The surface covered by this binder was a patchwork of helices, loops and short strands, with many arginines set among small or greasy side chains. It belonged to the orfA protein of the transposase of insertion sequence ISRm10-1, from Alphaproteobacteria. The binder, a 65-residue minibinder, met it with two helices joined by a loop.

Target sequence: MGQALSDDLRIRVLKASAAGMSARQAAARFGVGISTAIRWIARAKEGELTPRPQGWRRPSAVDAHEEFVVALIEERKDVTLDEMVQRLSVERQVKISRSALGAWLRGRGWTFKKRPHTHWSKTGRMS

Starting binder: SEEEELAEIDEELEELIEDYRWILDLLRAAYENGNEEGERFFEEAAEAFEEEIEEALRRRARLAA

Backbone model:
């Protein structure tokens, strides 16, 4: 029964995700841990969520402004992604989504930590 | 016992960190390929794992004190 129940929950989480529900919402709805819901959804969607869309080309909008982004963090280690996106838009005329900036920062070894207070921390490469 | 509880937290942390690394690899791939849906999903996932790891570390620190 444990395996059958777990498979049933997984299917329900996956159906909710396919219908547009976030992993956090699905986890809450079905009473599963957020890490479990994410693991299930990521495994099911990996082949869909990583490939390059047909015809897409990446502009290097943020790469040219790396020093500006790092300066924002050094000015205030608790700066949020939303604040940085706004600062890039207003001060540098760079449009980037919150999630793309978060990906960019994490690719350069930045992690947003909550203790002892919220702050960005640099750990070097992602290893 | 405290020893058993610490061992359980350490096992939880090991699994969370392994999944976190996996999620970061997927996030990097989505970002490099310009897959915006993947960027959103995996960035939110990374945040969730960062929060879970931080909370597990806090629980461990309180128990080990």
């Amino acid at each position: 029964m444990g395996q059958a129940l777990s498979d049933d929950l997984r299917i329900r989480v996956l159906k909710a995700s396919a219908a547009g529900m976030s992993a956090r919402q699905a986890a809450a709805r079905f009473g599963v841990g957020i890490s479990t819901a994410i693991r299930w959804i990521a495994r099911a969607k990996e082949g869909e969520l990583t490939p390059r869309p047909q015809g897409w080309r990446r502009p290097s909008a943020v790469d040219a402004h790396e020093e500006f982004v790092v300066a924002l963090i050094e000015e205030r280690k608790d700066v949020t992604l939303d604040e940085m996106v706004q600062r890039l838009s207003v001060e540098r005329q760079v449009k980037i989504s919150r999630s793309a900036l978060g990906a960019w920062l994490r690719g350069r070894g930045w992690t947003f930590k909550k203790r002892p207070h919220t702050h960005w921390s640099k750990t070097g490469r992602m290893s | 016992s405290e020893e058993e509880e610490l061992a359980e937290i350490d096992e939880e942390l090991e699994e969370l960190i392994e999944d976190y690394r996996w999620i970061l690899d997927l996030l990097r791939a989505a970002y490099e390929n310009g897959n915006e849906e993947g960027e959103r999903f995996f960035e939110e996932a990374a945040e969730a794992f960062e929060e879970e790891i931080e909370e597990a570390l806090r629980r461990r620190a309180r128990l080990a004190a």

All structures and binding effects described here were predicted by computer, not measured in a lab. Each mutant was made from the best design so far, called the parent, and compared with it.

## Phenylalanine 49 to valine

Phe49, on the binder's second helix, rested against the target's Ser35 and Ile38. Were the binder to take on valine here, the prediction was for essentially no change in binding. Val49 only grazed Ile38, which suggested that the ring's contacts contributed little. The parent kept its phenylalanine.

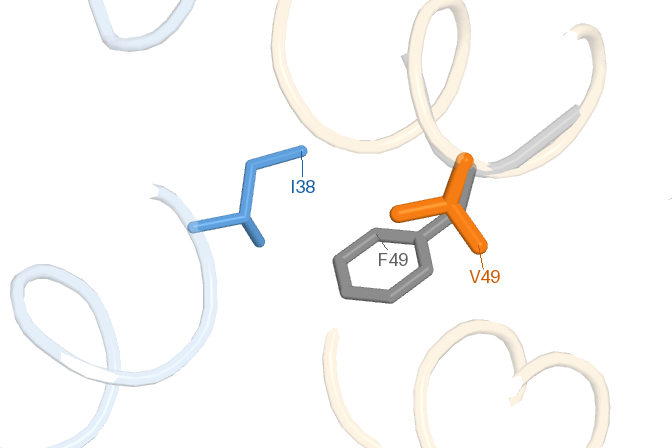
Phenylalanine 49 to valine, with the old side chain in gray, the new one in orange and the target's Ile38 in blue. These views use one predicted model apiece and draw its polar contacts as dashes; the text goes by what most predictions agree on, which may be fewer bonds.

## Glutamate 50 to phenylalanine

Next door, the binder's Glu50 formed a salt bridge with the target's Arg106 and touched its Thr111. Relative to the parent, phenylalanine seemed to favor complex formation in the model. Phe50 lay against the target's Arg98, and the binder's Leu24 and Arg28 gained contact with the target's Ala103. An arginine offers a flat face and a hydrocarbon stem as well as a charge, so it may have made a good shelf for the ring. This mutant became the parent.

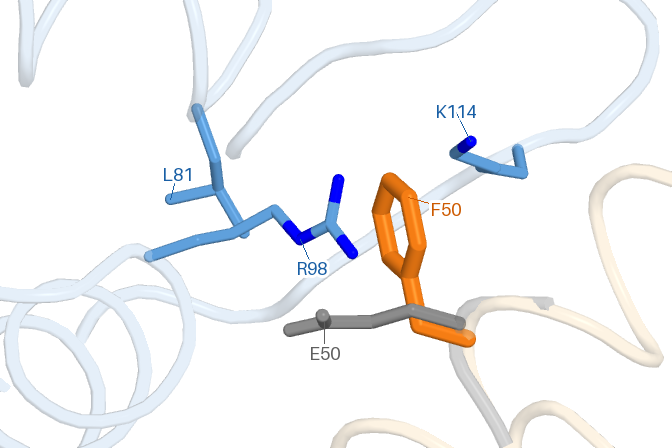
Glutamate 50 to phenylalanine, with the target's Leu81, Arg98 and Lys114.

## Arginine 21 to asparagine

On the binder's first helix, Arg21 leaned on the target's Arg106 and Thr111 and hydrogen bonded to the backbone of its Phe112. In the asparagine mutant, the predicted interaction was strengthened. Asn21 kept the bond to Phe112, nestled against that residue, and used its own backbone to hydrogen bond with Arg106. The short amide probably supplied the useful polar contact without placing a positive charge beside Arg106. The mutation was carried forward.

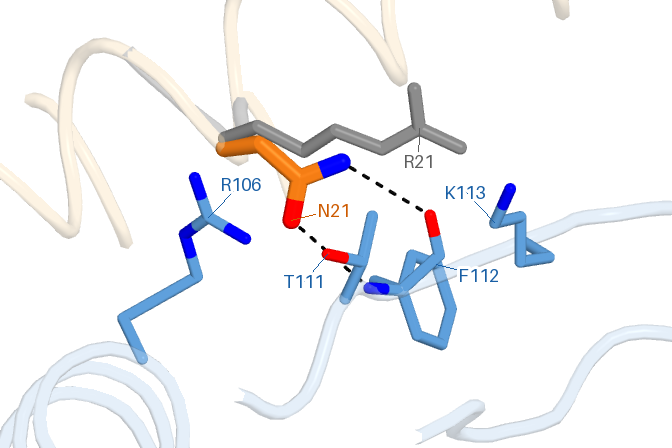
Arginine 21 to asparagine, with the target's Arg106, Thr111, Phe112 and Lys113.

## Asparagine 35 to phenylalanine

Asn35, in the binder's loop, hydrogen bonded to the target's backbone at Glu48 and Leu49 and touched its Leu49 and Pro51. The phenylalanine mutant was predicted to bind about as strongly as the parent. The ring gave up the hydrogen bonds but lay against Glu48 and Leu49, apparently an even trade once small shifts elsewhere were included. The parent stayed as it was.

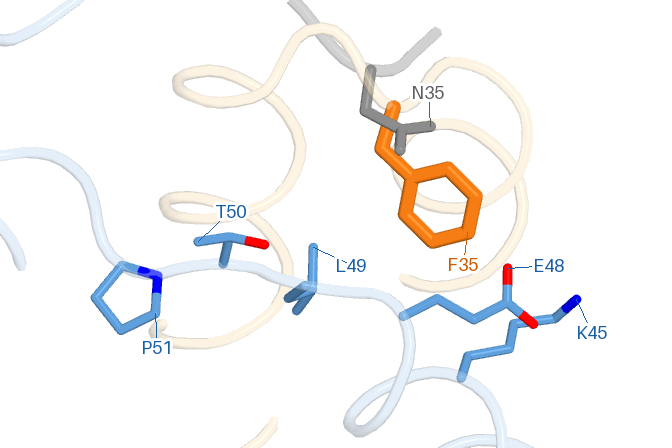
Asparagine 35 to phenylalanine, with the target's Glu48, Leu49 and Pro51.

## Glutamate 32 to aspartate

Near the end of the binder's first helix, Glu32 formed a salt bridge with the target's Arg57 and a backbone-to-backbone hydrogen bond with its Arg58. The computed verdict on aspartate was beneficial. Asp32 lost the salt bridge but bonded to the backbone of Arg58, and the binder's Arg28 and Tyr31 also gained hydrogen bonds to that residue. The shorter side chain may have let the helix settle more snugly against this target loop. This mutant became the parent.

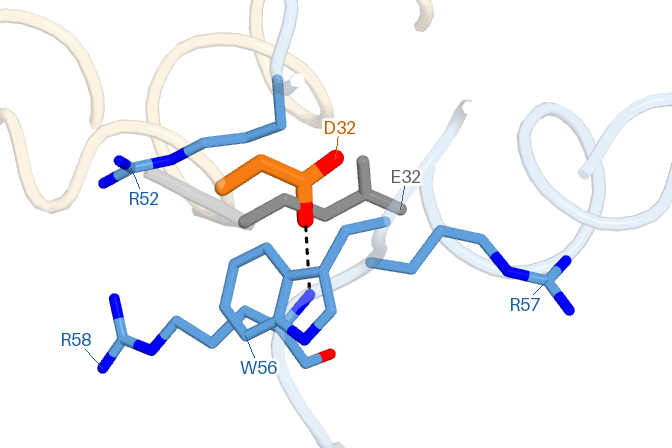
Glutamate 32 to aspartate, with the target's Arg52, Trp56, Arg57 and Arg58.

## Asparagine 21 to phenylalanine

The binder's Asn21 was hydrogen bonded to the target's Arg106 and to the backbone of its Phe112. Were phenylalanine to take its place, the expected result would be a loss of binding. Phe21 touched Arg106, Thr111 and Phe112 on the target, but the hydrogen bonds were gone. Bulk alone seemed a poor substitute for polar pairing here, and Asn21 stayed.

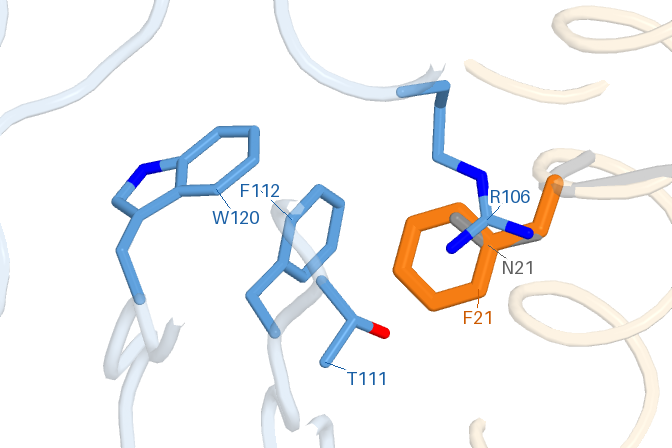
Asparagine 21 to phenylalanine, with the target's Arg106, Thr111, Phe112 and Trp120.

## Aspartate 25 to valine

One turn along the helix, the binder's Asp25 formed a salt bridge with the target's Arg106. Compared with the parent, valine was predicted to disfavor complex formation. Val25 hardly reached the arginine and could not balance its charge, the likely source of the loss. The mutation was dropped.

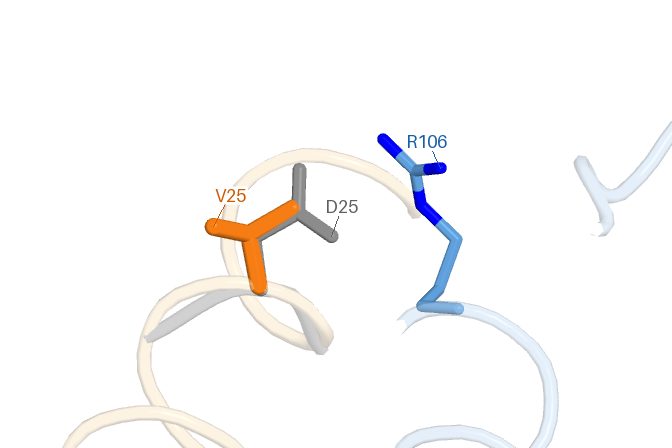
Aspartate 25 to valine, with the target's Arg106.

## Leucine 24 to arginine

The binder's Leu24 sat against Gly102, Ala103 and Arg106 on a target helix. In the arginine mutant, the modelled interaction was greatly weakened. Arg24 put its charge close to Arg106, the binder shifted position, and its Ile17 and Tyr20 came away from the target's Phe112. Glycine and alanine leave a shallow nonpolar patch that suits leucine, so charge repulsion and poor fit probably both mattered. Leu24 was retained.

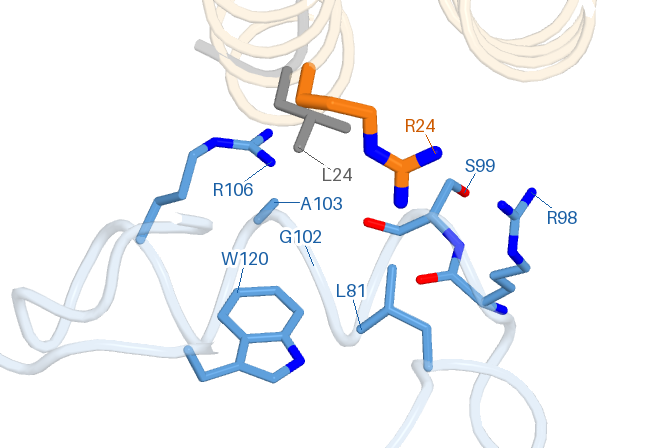
Leucine 24 to arginine, with target residues including Gly102, Ala103 and Arg106.

## Phenylalanine 50 to glutamate

This mutation restored the starting residue where the binder's Phe50 lay against the target's Arg98. The mutant was predicted to bind less strongly than the parent. Glu50 made a salt bridge with Arg98, but the binder's Glu47 lost its own, along with a hydrogen bond to the target's Ser99. The glutamates may have competed for the same arginine, whereas a ring could share it with Glu47. Phe50 stayed.

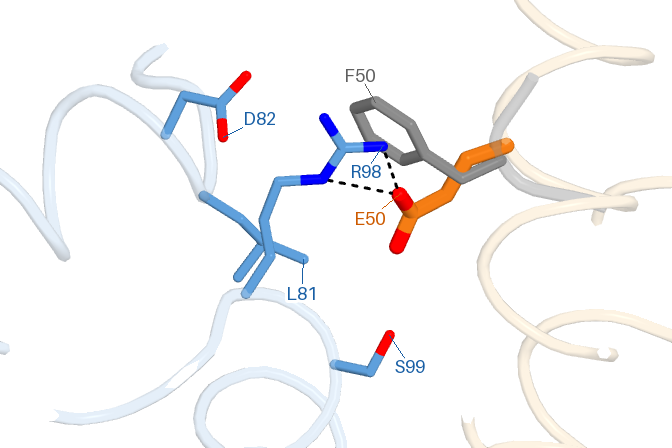
Phenylalanine 50 to glutamate, with the target's Leu81, Asp82, Arg98 and Ser99.

## Glutamate 47 to glutamine

Glu47, on the binder's second helix, paired its charge with the target's Arg98 and hydrogen bonded to its Ser99. The calculation judged glutamine detrimental. Gln47 still hydrogen bonded to Arg98, but the salt bridge and the link to Ser99 disappeared. Since these side chains are nearly the same size, charge was the likely difference. The parent kept Glu47.

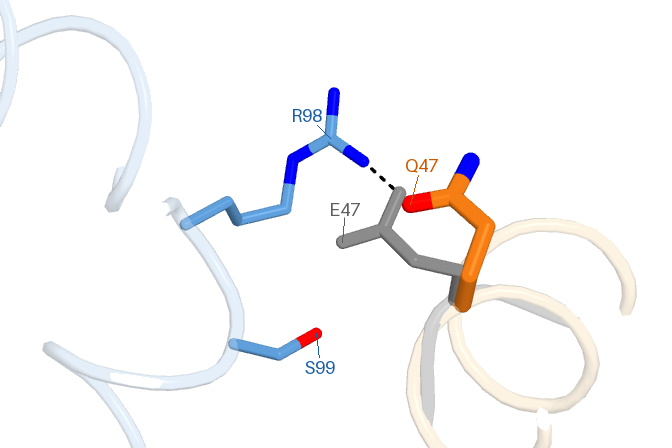
Glutamate 47 to glutamine, with the target's Arg98 and Ser99.

## Arginine 28 to tyrosine

Arg28, on the binder's first helix, sat near the like charge of the target's Arg57, touched its Ala103 and bonded to the backbone of its Arg58. Were the binder to adopt tyrosine, the predicted result would be a large loss of binding. Tyr28 hydrogen bonded to Arg57 and touched Ala103 and Gly107 on the target. However, its bond to the target backbone was gone, as were bonds to that backbone from the binder's Tyr31 and Asp32. This network seemed to be worth much more than relief from repulsion, and Arg28 stayed.

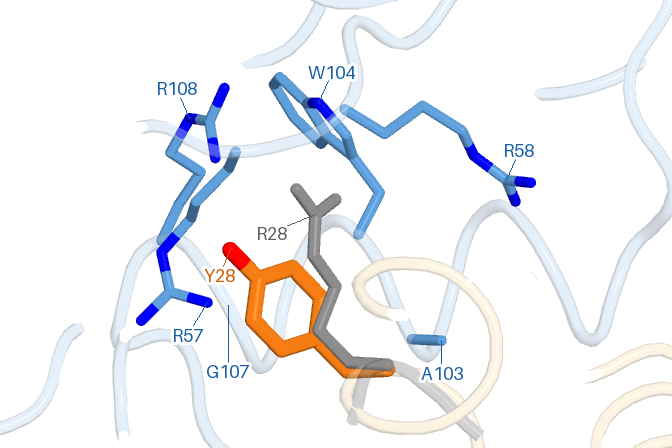
Arginine 28 to tyrosine, with the target's Arg57, Arg58, Ala103 and Gly107.

## Asparagine 33 to histidine

Asn33, at the tip of the binder's first helix, hydrogen bonded to the backbone of the target's Thr50. Relative to the parent, histidine seemed to leave modelled complex formation unaffected. His33 made the same bond, so its ring probably stood in adequately for the amide. The parent was unchanged.

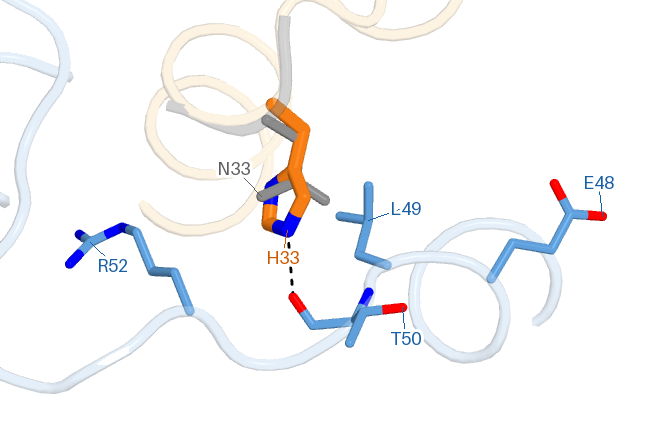
Asparagine 33 to histidine, with the target's Glu48, Leu49, Thr50 and Arg52.

## Phenylalanine 41 to valine

Phe41, on the binder's second helix, spread across the target's Ile41, Ala42 and Lys45. In the valine mutant, the computed interaction was weakened. Val41 reached only Lys45, and the binder's Arg28 and Tyr31 lost hydrogen bonds to the target backbone. Valine was probably too small to fill the space between the helices and hold the binder steady. Phe41 was kept.

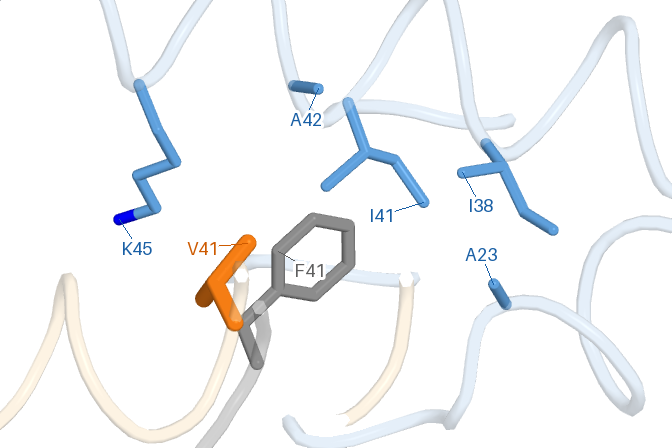
Phenylalanine 41 to valine, with the target's Ile38, Ile41, Ala42 and Lys45.

## Glutamate 52 to aspartate

Farther along that helix, the binder's Glu52 just brushed the target's Ile34 and Ser35. The aspartate mutant was predicted to bind less strongly than the parent. Asp52 actually gained a hydrogen bond to Ser35, while the binder's distant Glu37 and Phe42 lost hold of the target's Lys45. The local contacts did not explain the result. Glu52 stayed.

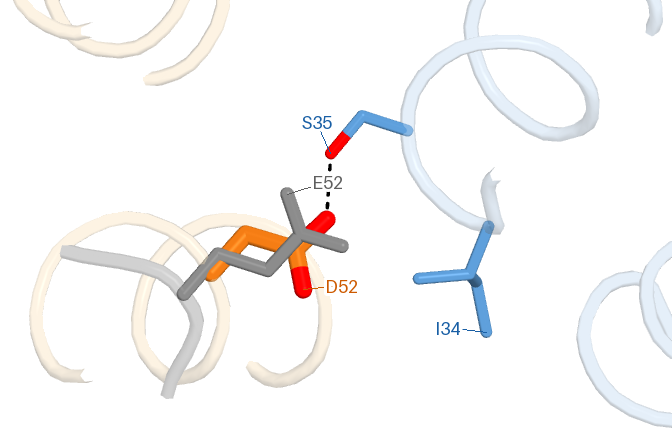
Glutamate 52 to aspartate, with the target's Ile34 and Ser35.

## Tryptophan 22 to glutamate

Trp22, on the binder's first helix, lay across the target's Arg39, Ala42 and Arg43. The predicted effect of glutamate was detrimental. Glu22 found no lasting partner, even with arginines nearby. As at binder position 50, a broad aromatic surface appeared to suit the arginines better than an opposite charge did. The mutation was discarded.

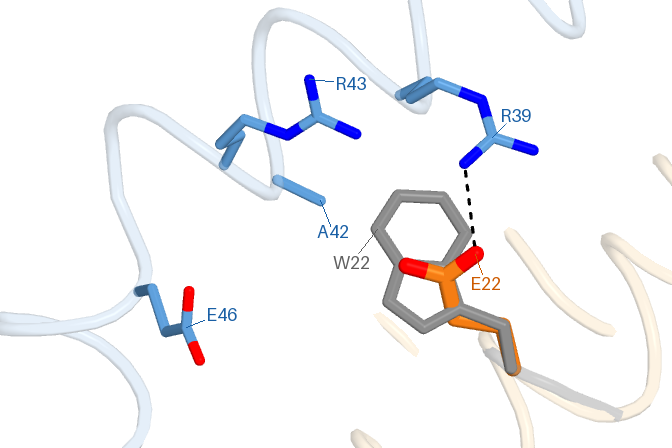
Tryptophan 22 to glutamate, with the target's Arg39, Ala42, Arg43 and Glu46.

## Asparagine 33 to lysine

The binder's Asn33 still held its hydrogen bond to the backbone of the target's Thr50. Were lysine to replace it, the expected result would be little or no change in binding. Lys33 lost that bond and rested against the target's Leu49 instead. Together with the histidine mutant, this suggested a tolerant position whose hydrogen bond was dispensable. The parent kept Asn33.

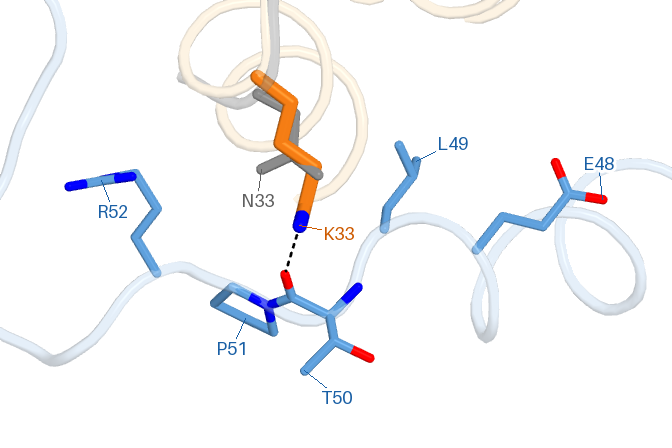
Asparagine 33 to lysine, with the target's Leu49, Thr50, Pro51 and Arg52.

## The best design

The best design combined glutamate 50 to phenylalanine, arginine 21 to asparagine and glutamate 32 to aspartate. It was predicted to be a far better binder than the starting design, and its interface was modelled with confidence.

Final binder: SEEEELAEIDEELEELIEDYNWILDLLRAAYDNGNEEGERFFEEAAEAFFEEIEEALRRRARLAA

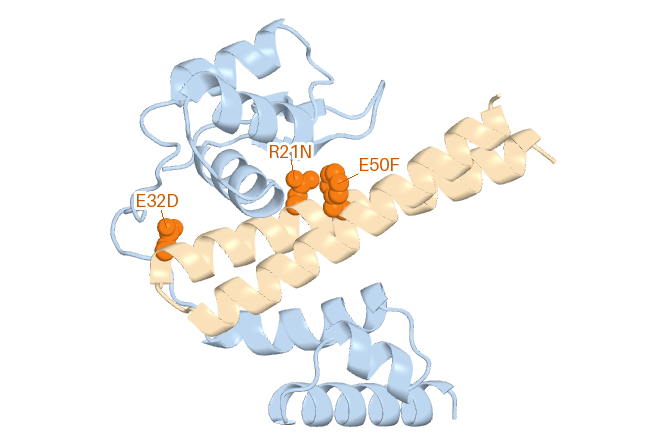
The whole final complex, with the target in pale blue, the binder in pale orange and the side chains that differ from the start as orange spheres.

## What this target wants

The predictions favored matching each target arginine to its setting. Acidic side chains suited binder positions 25 and 47, opposite the target's Arg106 and Arg98, but aromatic rings beat glutamate at binder positions 22 and 50. Nonpolar contact also appeared to rest on the binder's Leu24 and the large ring of its Phe41.

They also favored hydrogen bonds to the target's backbone: a small neutral amide at binder position 21 for the target's Phe112, and the binder's Arg28 and short Asp32 for the target loop around Arg58. Binder positions 33, 35 and 49 tolerated the replacements tried, while position 52 preferred glutamate to aspartate for unclear reasons.

The changes to avoid, with the largest predicted losses, were a positive charge at binder position 24, beside the target's Arg106, and a bulky ring at binder position 28 that broke up the bonds to the target's backbone.